User: What chemical problem does this site on holo-ACP synthase from Limnobacter pose for a nanobody?

Target: MMNIPRLVGIGCDLVDTQRIEKSMQSLGDPFIRRILTPLEYNEYVVRSSKSWQRGVLFVASRFAAKEALSKALGTGVGEKLSFQDVSVLNLDSGKPVFEFSATWLSRAEHDQLNAEVSLSDTDHLAMAMVVVVRTAQ

Starting nanobody: DVQLVESGGGLVQPGGSLRLSCAASESIAGVKYMAWYRQGPGEQRELVAVIQLLGTIDYADSVKGRFTISRDNAKNMVYLLMSNLRPEDTAVYYCNRNRQDPWGQGTQVTVSS

Structure prediction before any mutation:
């Protein structure tokens, strides 16, 4: 019997980095920690130590990625996808990848899902595009 | 298909420990998800622990602090160290790559006084 991969959804999100920056300035670390998992926060610290703008772009890109993922799944963030259920991490090559909480992975509707993400930015925008497929029976 | 073979189960008293092993027939070095699941009598198979490529390790709430998942990519092995076992941990334990592989035979863990 052949397993045929099936497209579940696509999502994209554009984020104004200035909007993220204003929230970081006014709400401080609690805002950052709401968006980022502990693993992501460790990387944020490294990037922001090099420059404030790198920290802003990091937060904006992760926000965009998680919003794009929720759109690809057909849900809103905060219902079946918490910001803390997903980390956006990088391979040594720089390629972004998703890693998930046990809570998220334990849900039956997430069985055999594979999510891929691409990130891009310009001076003032961060963009994420997410494709979700189901890869087995 | 990657063949996954579970071992290390047995009968143990409450408070005891066991170490489960999962031997993979192919390299697991690039595998995104390695997980342990369990299925108790009359229950559905449930995720217990997950270890992911870039360092995410997480557990079901019922086993946090008692179970430890690890992987040895050089040996193509995934392990589950179970400590302070309770009767409710009695189940057949399986390893799998995010439910993508055919389920193996599993390894029975029985915790009884």
């Amino acid at each position: 019997m052949m397993n045929i991969p099936r497209l579940v959804g696509i999502g994209c999100d554009l984020v104004d980095t200035q909007r993220i920056e204003k929230s970081m300035q006014s709400l401080g670390d609690p805002f950052i920690r709401r968006i980022l998992t502990p693993l992501e926060y460790n990387e944020y610290v490294v990037r922001s130590s090099k420059s404030w703008q790198r920290g802003v772009l990091f937060v904006a890109s992760r926000f965009a990625a998680k919003e794009a993922l929720s759109k690809a799944l057909g849900t809103g963030v905060g219902e079946k996808l918490s910001f803390q259920d997903v980390s956006v991490l990088n391979l040594d090559s720089g390629k972004p990848v998703f890693e998930f909480s046990a809570t998220w992975l334990s849900r039956a509707e997430h069985d055999q899902l594979n999510a891929e993400v691409s990130l891009s930015d310009t001076d003032h925008l961060a963009m994420a595009m997410v494709v979700v497929v189901r890869t087995a029976q | 298909d990657v063949q996954l073979v579970e071992s290390g189960g047995g009968l143990v008293q409450p408070g005891g420990s066991l170490r489960l092993s999962c031997a993979a027939s192919e390299s697991i070095a690039g595998v995104k998800y390695m997980a342990w699941y369990r299925q108790g009598p009359g229950e559905q198979r449930e995720l217990v622990a997950v270890i992911q490529l870039l360092g995410t390790i997480d557990y079901a709430d019922s086993v946090k602090g008692r179970f430890t998942i690890s992987r040895d990519n050089a040996k193509n092995m995934v392990y589950l160290l179970m400590s302070n076992l309770r009767p409710e941990d009695t189940a057949v334990y399986y390893c799998n790559r995010n439910r993508q592989d055919p389920w193996g035979q599993g390894t029975q863990v029985t915790v009884s006084s």

Model: The site spans strands, loops and a helix, mixing greasy side chains with charges and exposed backbone. A binder has to cover the nonpolar parts while offering partners to the polar groups it hides from water. Every structure and outcome here is computed, with nothing measured. Numbering runs sequentially along each chain, without an antibody scheme.

User: Each step mutates the parent sequence, the best binder so far. Were it to carry V50F, how would it fare?

Model: Likely far worse. Binder V50, in CDR2, rests against A102 and L105 of a target helix. With phenylalanine no reliable binding arrangement emerges, perhaps because the ring is too bulky for that space.

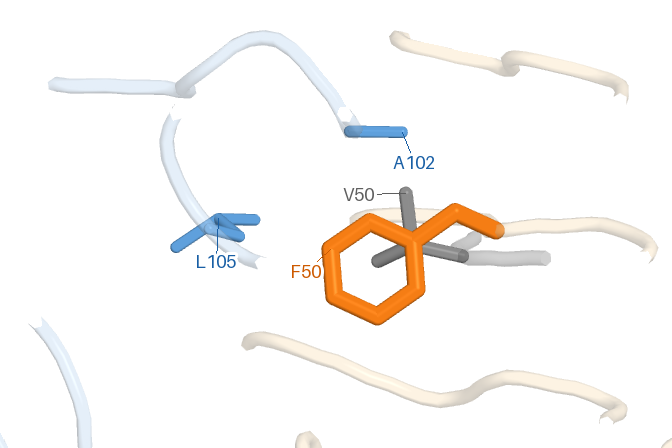
V50F near target A102 and L105, with the old side chain gray, the new one orange and target residues blue. These views use one predicted model apiece and draw its polar contacts as dashes; only those that persist from model to model count as bonds in the text.

User: Does G55V undermine what the parent sequence does well?

Model: Yes, severely, by prediction. G55 in CDR2 only grazes target L39 and E99, yet the valine variant finds no dependable placement. The loop may need glycine's small size or backbone freedom.

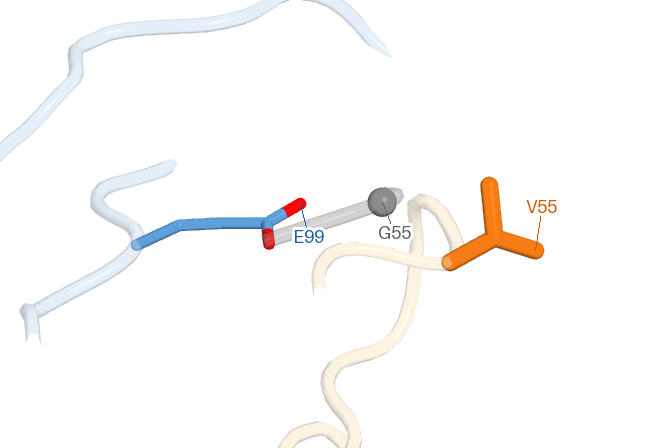
G55V beside target E99.

User: Say we engineer in D58N. Gain, loss or no real change?

Model: A predicted loss. D58 in CDR2 lies against target A102 and hydrogen-bonds to its backbone. Asparagine keeps the shape but drops the charge, and the docking becomes uncertain. A carboxylate probably suits the backbone NH at this helix start better.

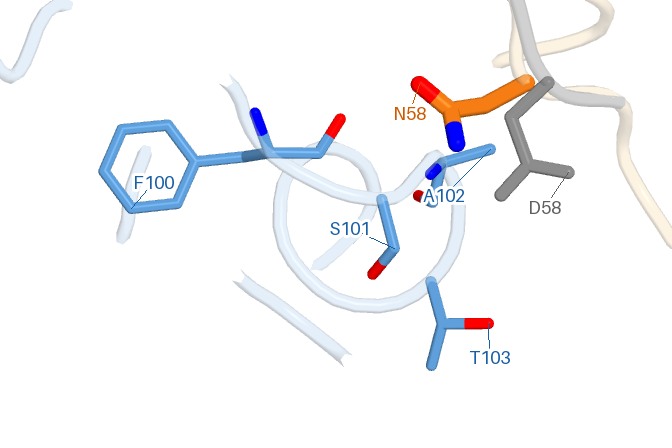
D58N laid onto the earlier design's pose, near target F100, S101, A102 and T103.

User: Is L54V favourable or unfavourable for binding?

Model: Favourable in the model, so it enters the parent sequence. L54 in CDR2 touches target L89, N90, L91, V97 and E99. Valine keeps only L89 and E99, including the backbone hydrogen bond to E99. Meanwhile binder G55 gains a backbone hydrogen bond to target E99, and binder K32 a salt bridge with target E116. The shorter side chain may let the loop settle better against the strands.

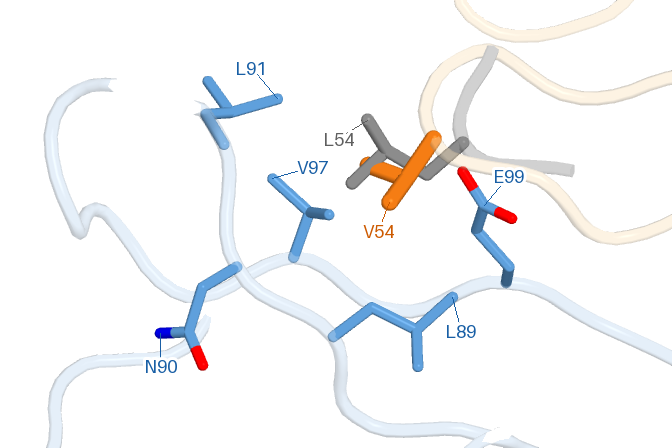
L54V among target L89, N90, L91, V97 and E99.

User: What would L53D do to complex formation?

Model: It is predicted to disfavour it strongly. Binder L53 leans on target L91 while its backbone hydrogen-bonds to target E99. Aspartate yields no trustworthy complex, plausibly because it puts a negative charge beside both a leucine and a glutamate.

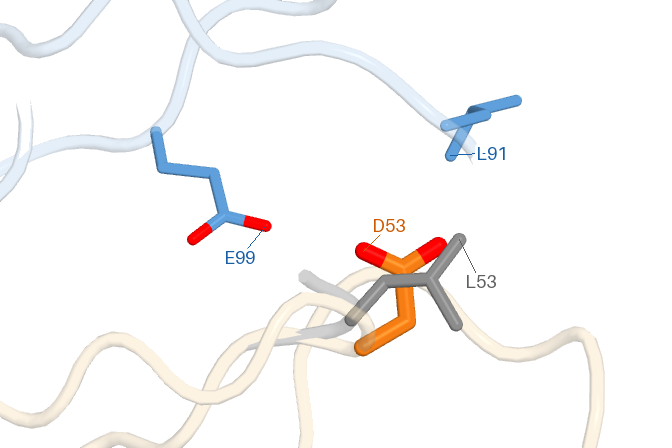
L53D laid onto the earlier design's pose, near target L91 and E99.

User: How would a binder carrying Y59M compare with the parent sequence?

Model: Likely much worse. Y59 in CDR2 only brushes target A102, yet methionine leaves the binding mode unresolved. The contacts do not explain this; the ring may support the nanobody's own structure.

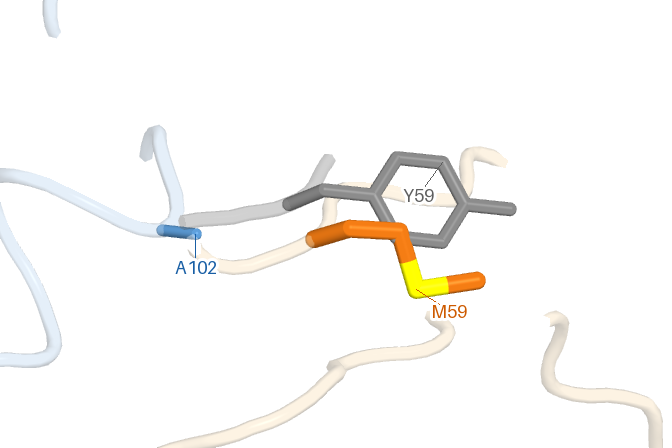
Y59M near target A102.

User: Does D58M undermine the parent sequence?

Model: Yes, the predicted damage is large. Binder D58 now touches target S101 as well as A102, and the methionine variant has no convincing placement. Its nonpolar side chain presumably cannot replace the hydrogen bond to the A102 backbone.

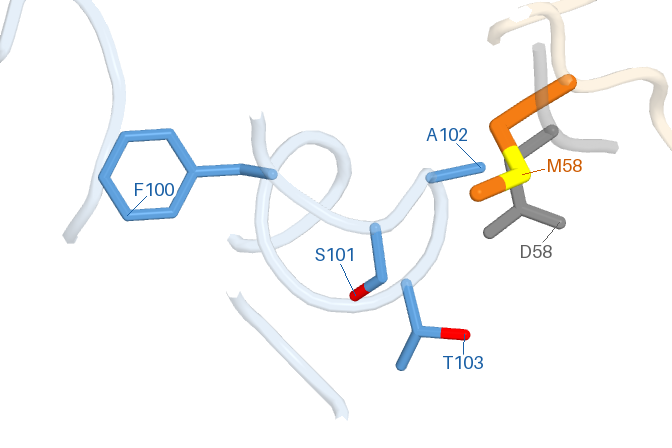
D58M near target F100, S101, A102 and T103.

User: With N98R, is there a gain, a loss or no real change?

Model: No real change is expected, so the parent sequence stays. N98 in CDR3 skims target L105, H110, Q112 and L113. Arginine hydrogen-bonds through its backbone to Q112 and also bonds to the backbone of L113, but binder K32 loses its salt bridge with target E116. These changes may cancel.

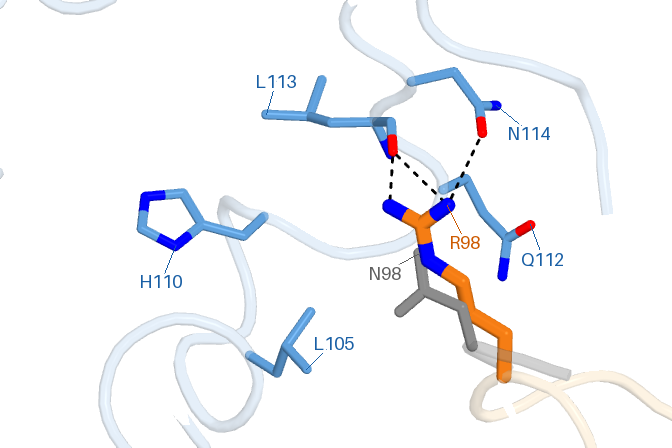
N98R among target L105, H110, Q112, L113 and N114.

User: Is D58Q favourable or unfavourable?

Model: Very unfavourable, by prediction. The binder's aspartate fits against target S101 and A102, whereas glutamine gives no credible arrangement. It can still form hydrogen bonds, but being longer and neutral, it probably matches the A102 backbone poorly.

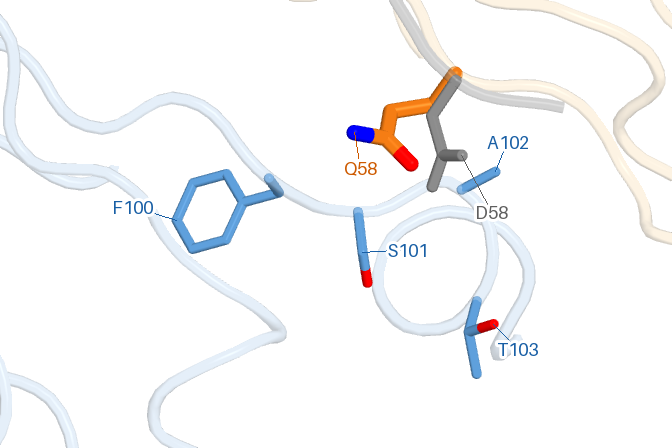
D58Q near target F100, S101, A102 and T103.

User: What is the outlook for complex formation with L53M?

Model: It is predicted to be essentially unaffected, and leucine stays. Methionine keeps both the contact with target L91 and the backbone hydrogen bond to target E99. Given the aspartate result, nonpolar character seems to matter more here than exact shape.

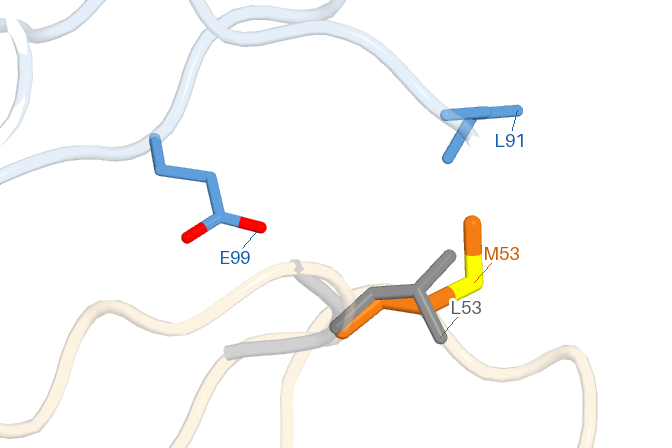
L53M near target L91 and E99.

User: Were the binder to carry V54N, how would it fare?

Model: Likely far worse. Binder V54 nestles against target L89 and E99, and with asparagine the complex cannot be placed with confidence. Since leucine and valine both dock, a polar amide probably suits this leucine-lined patch badly.

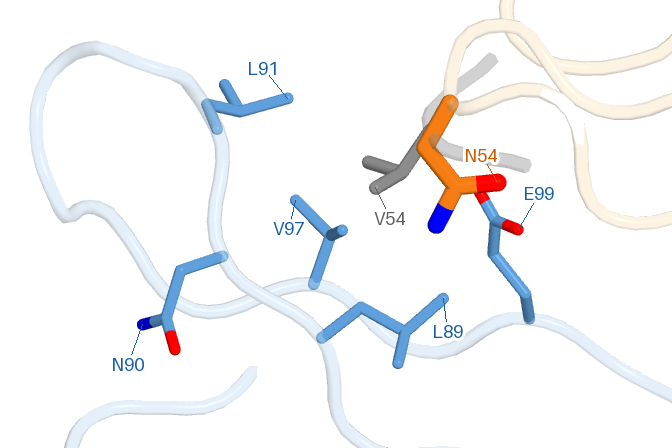
V54N laid onto the earlier design's pose, among target L89, N90, L91, V97 and E99.

User: Does D58P undermine the existing interface?

Model: Yes, heavily, in the model. Proline still touches target A102, but the hydrogen bond to its backbone and the contact with target S101 disappear. Binder V50 also loses touch with A102, suggesting that the disturbance spreads.

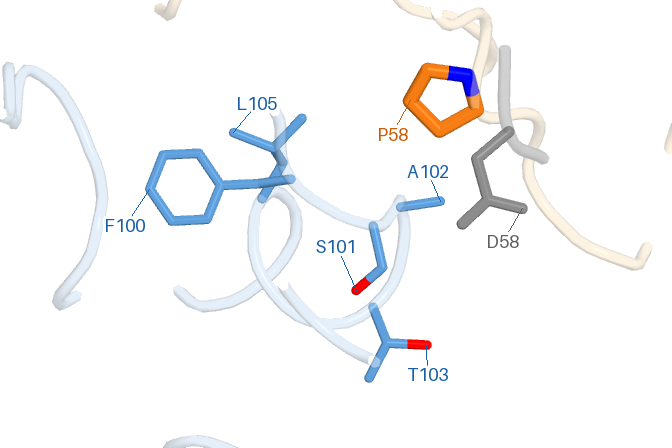
D58P near target F100, S101, A102, T103 and L105.

User: Say we introduce Q100F. Gain, loss or neither?

Model: Neither, by prediction, so glutamine remains. Q100 in CDR3 has only glancing contact with target Q112 and T135. Phenylalanine lies against T135, but covering this partly polar loop residue apparently adds little.

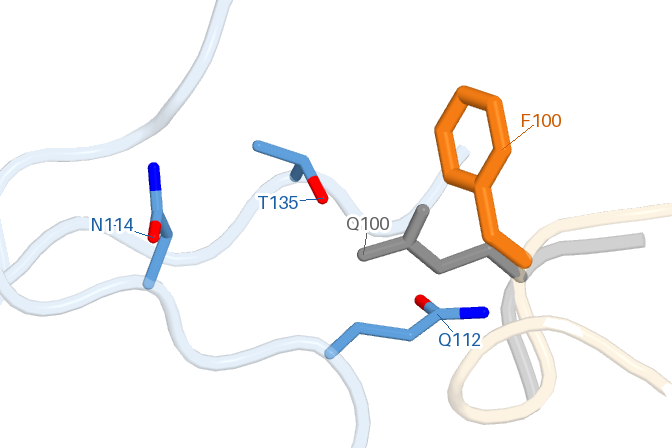
Q100F near target Q112, N114 and T135.

User: Is R99G favourable or unfavourable?

Model: Strongly favourable in the prediction, and it joins L54V in the parent sequence. Binder R99, in CDR3, lies against target D111, forms a salt bridge with it and hydrogen-bonds through its backbone to target Q112. Glycine gives that up and merely grazes D111, so the contacts do not explain the gain. Perhaps it relieves crowding or strain by more than the salt bridge is worth.

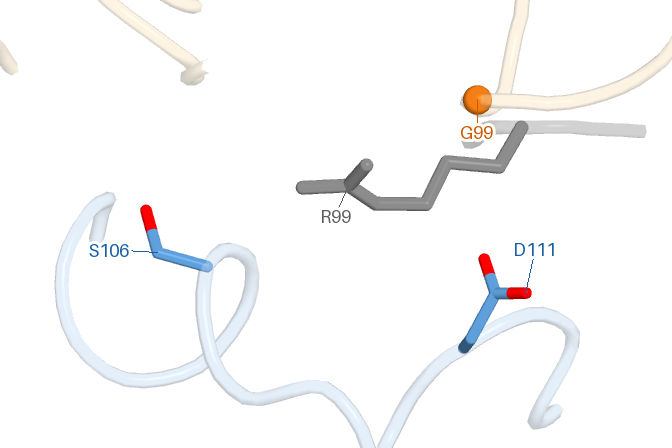
R99G near target S106 and D111.

User: How would T56V affect complex formation?

Model: Little effect is predicted, and threonine stays. T56 in CDR2 hydrogen-bonds to target E99 through both backbone and side chain. Valine keeps the backbone bond and the close contact, suggesting that the hydroxyl is dispensable. Elsewhere, binder L47 reaches target L105, while binder K32 loses its salt bridge with target E116.

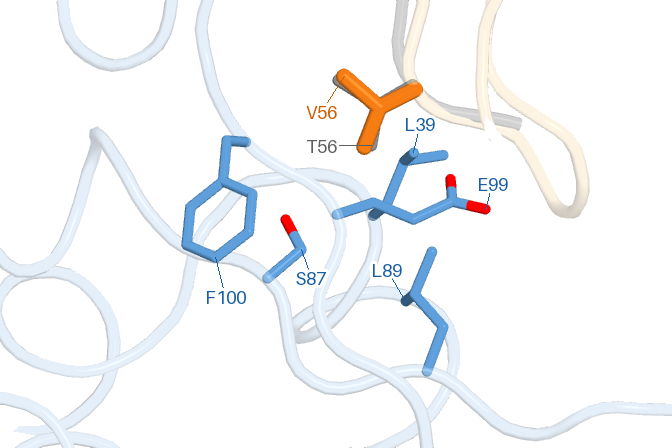
T56V among target L39, S87, L89, E99 and F100.

User: How would a V50S binder fare against the parent sequence?

Model: Likely much worse. Replacing the valine that covers target A102 and L105 with small, polar serine leaves no well-defined complex. Together with the phenylalanine result, this suggests a need for a nonpolar group of modest size.

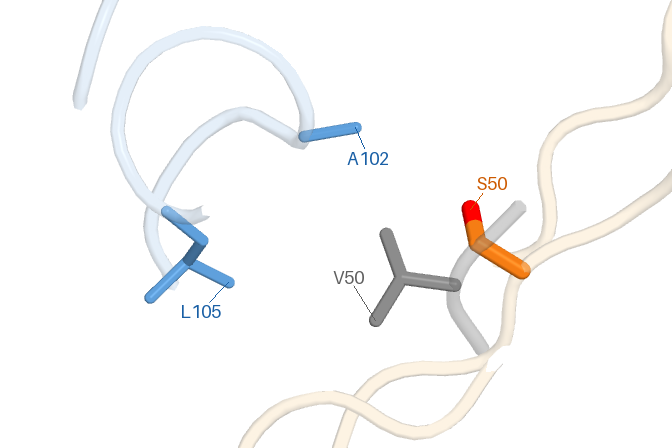
V50S near target A102 and L105.

User: Does the binder mutation P102A undermine anything?

Model: Yes, it is predicted to weaken binding. Neither proline nor alanine at this CDR3 position touches the target consistently. Binder L47 gains contact with target L105 and S106, and the salt bridge from binder K32 to target E116 goes. That bridge also vanishes in neutral steps, so lost loop stiffness may be the better explanation.

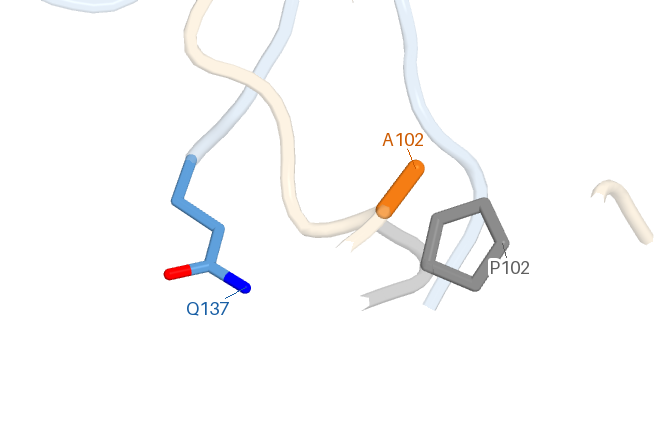
Binder P102A with target Q137.

User: And with D58G, gain, loss or no real change?

Model: A predicted loss. Glycine hardly reaches target A102, and the aspartate's hydrogen bond to that backbone is gone. With no side chain to cause crowding, the result suggests that aspartate contributes something of its own.

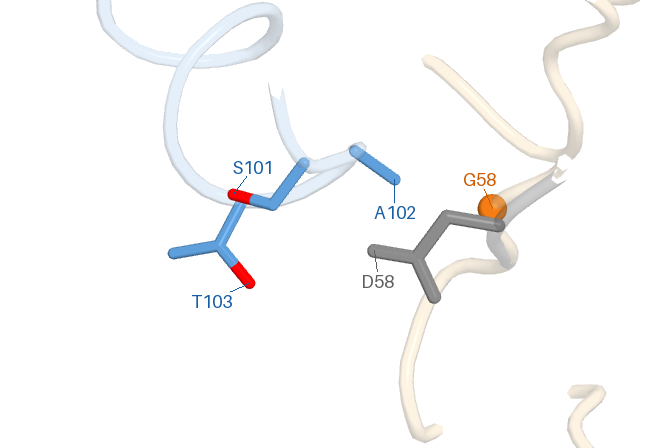
D58G near target S101, A102 and T103.

User: Which design comes out best overall?

Model: The one carrying L54V and R99G. It is predicted to bind far better than the starting nanobody, though its modelled interface is only moderately certain.

Final sequence: DVQLVESGGGLVQPGGSLRLSCAASESIAGVKYMAWYRQGPGEQRELVAVIQLVGTIDYADSVKGRFTISRDNAKNMVYLLMSNLRPEDTAVYYCNRNGQDPWGQGTQVTVSS

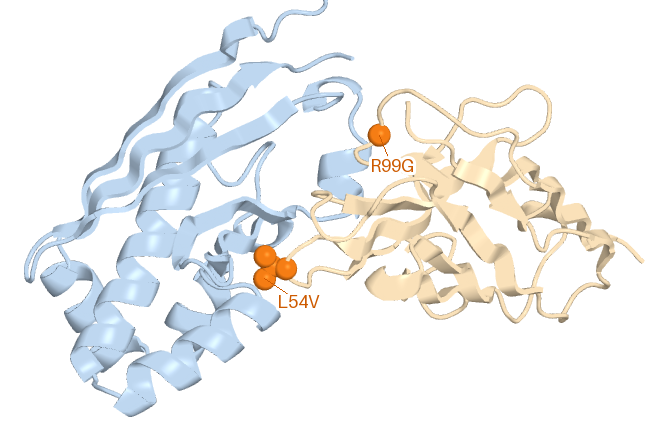
The final complex, with the target pale blue, the binder pale orange and side chains that differ from the start as orange spheres.

User: What does this target want from a binder?

Model: The predictions favor an interface centred on CDR2. The backbone of binder residues 53 to 56 hydrogen-bonds to target E99, and binder Q52 bonds to the backbone of target F100. Binder position 53 suits leucine or methionine against target L91, 54 suits valine against target L89, 55 prefers glycine, and 56 accepts threonine or valine. At the target helix, binder V50 supplies a compact nonpolar contact, flanked by binder Y33 and L47. Binder position 58 favors aspartate, facing the backbone of target A102, over every replacement tried.

In CDR3, the predictions favor glycine over arginine at 99, while added contacts at 98 and 100 bring no clear benefit. They argue against an aromatic ring or serine at binder position 50, a negative charge at 53, a polar amide at 54, and replacing binder G55, Y59 or P102 just because they make little contact with the target.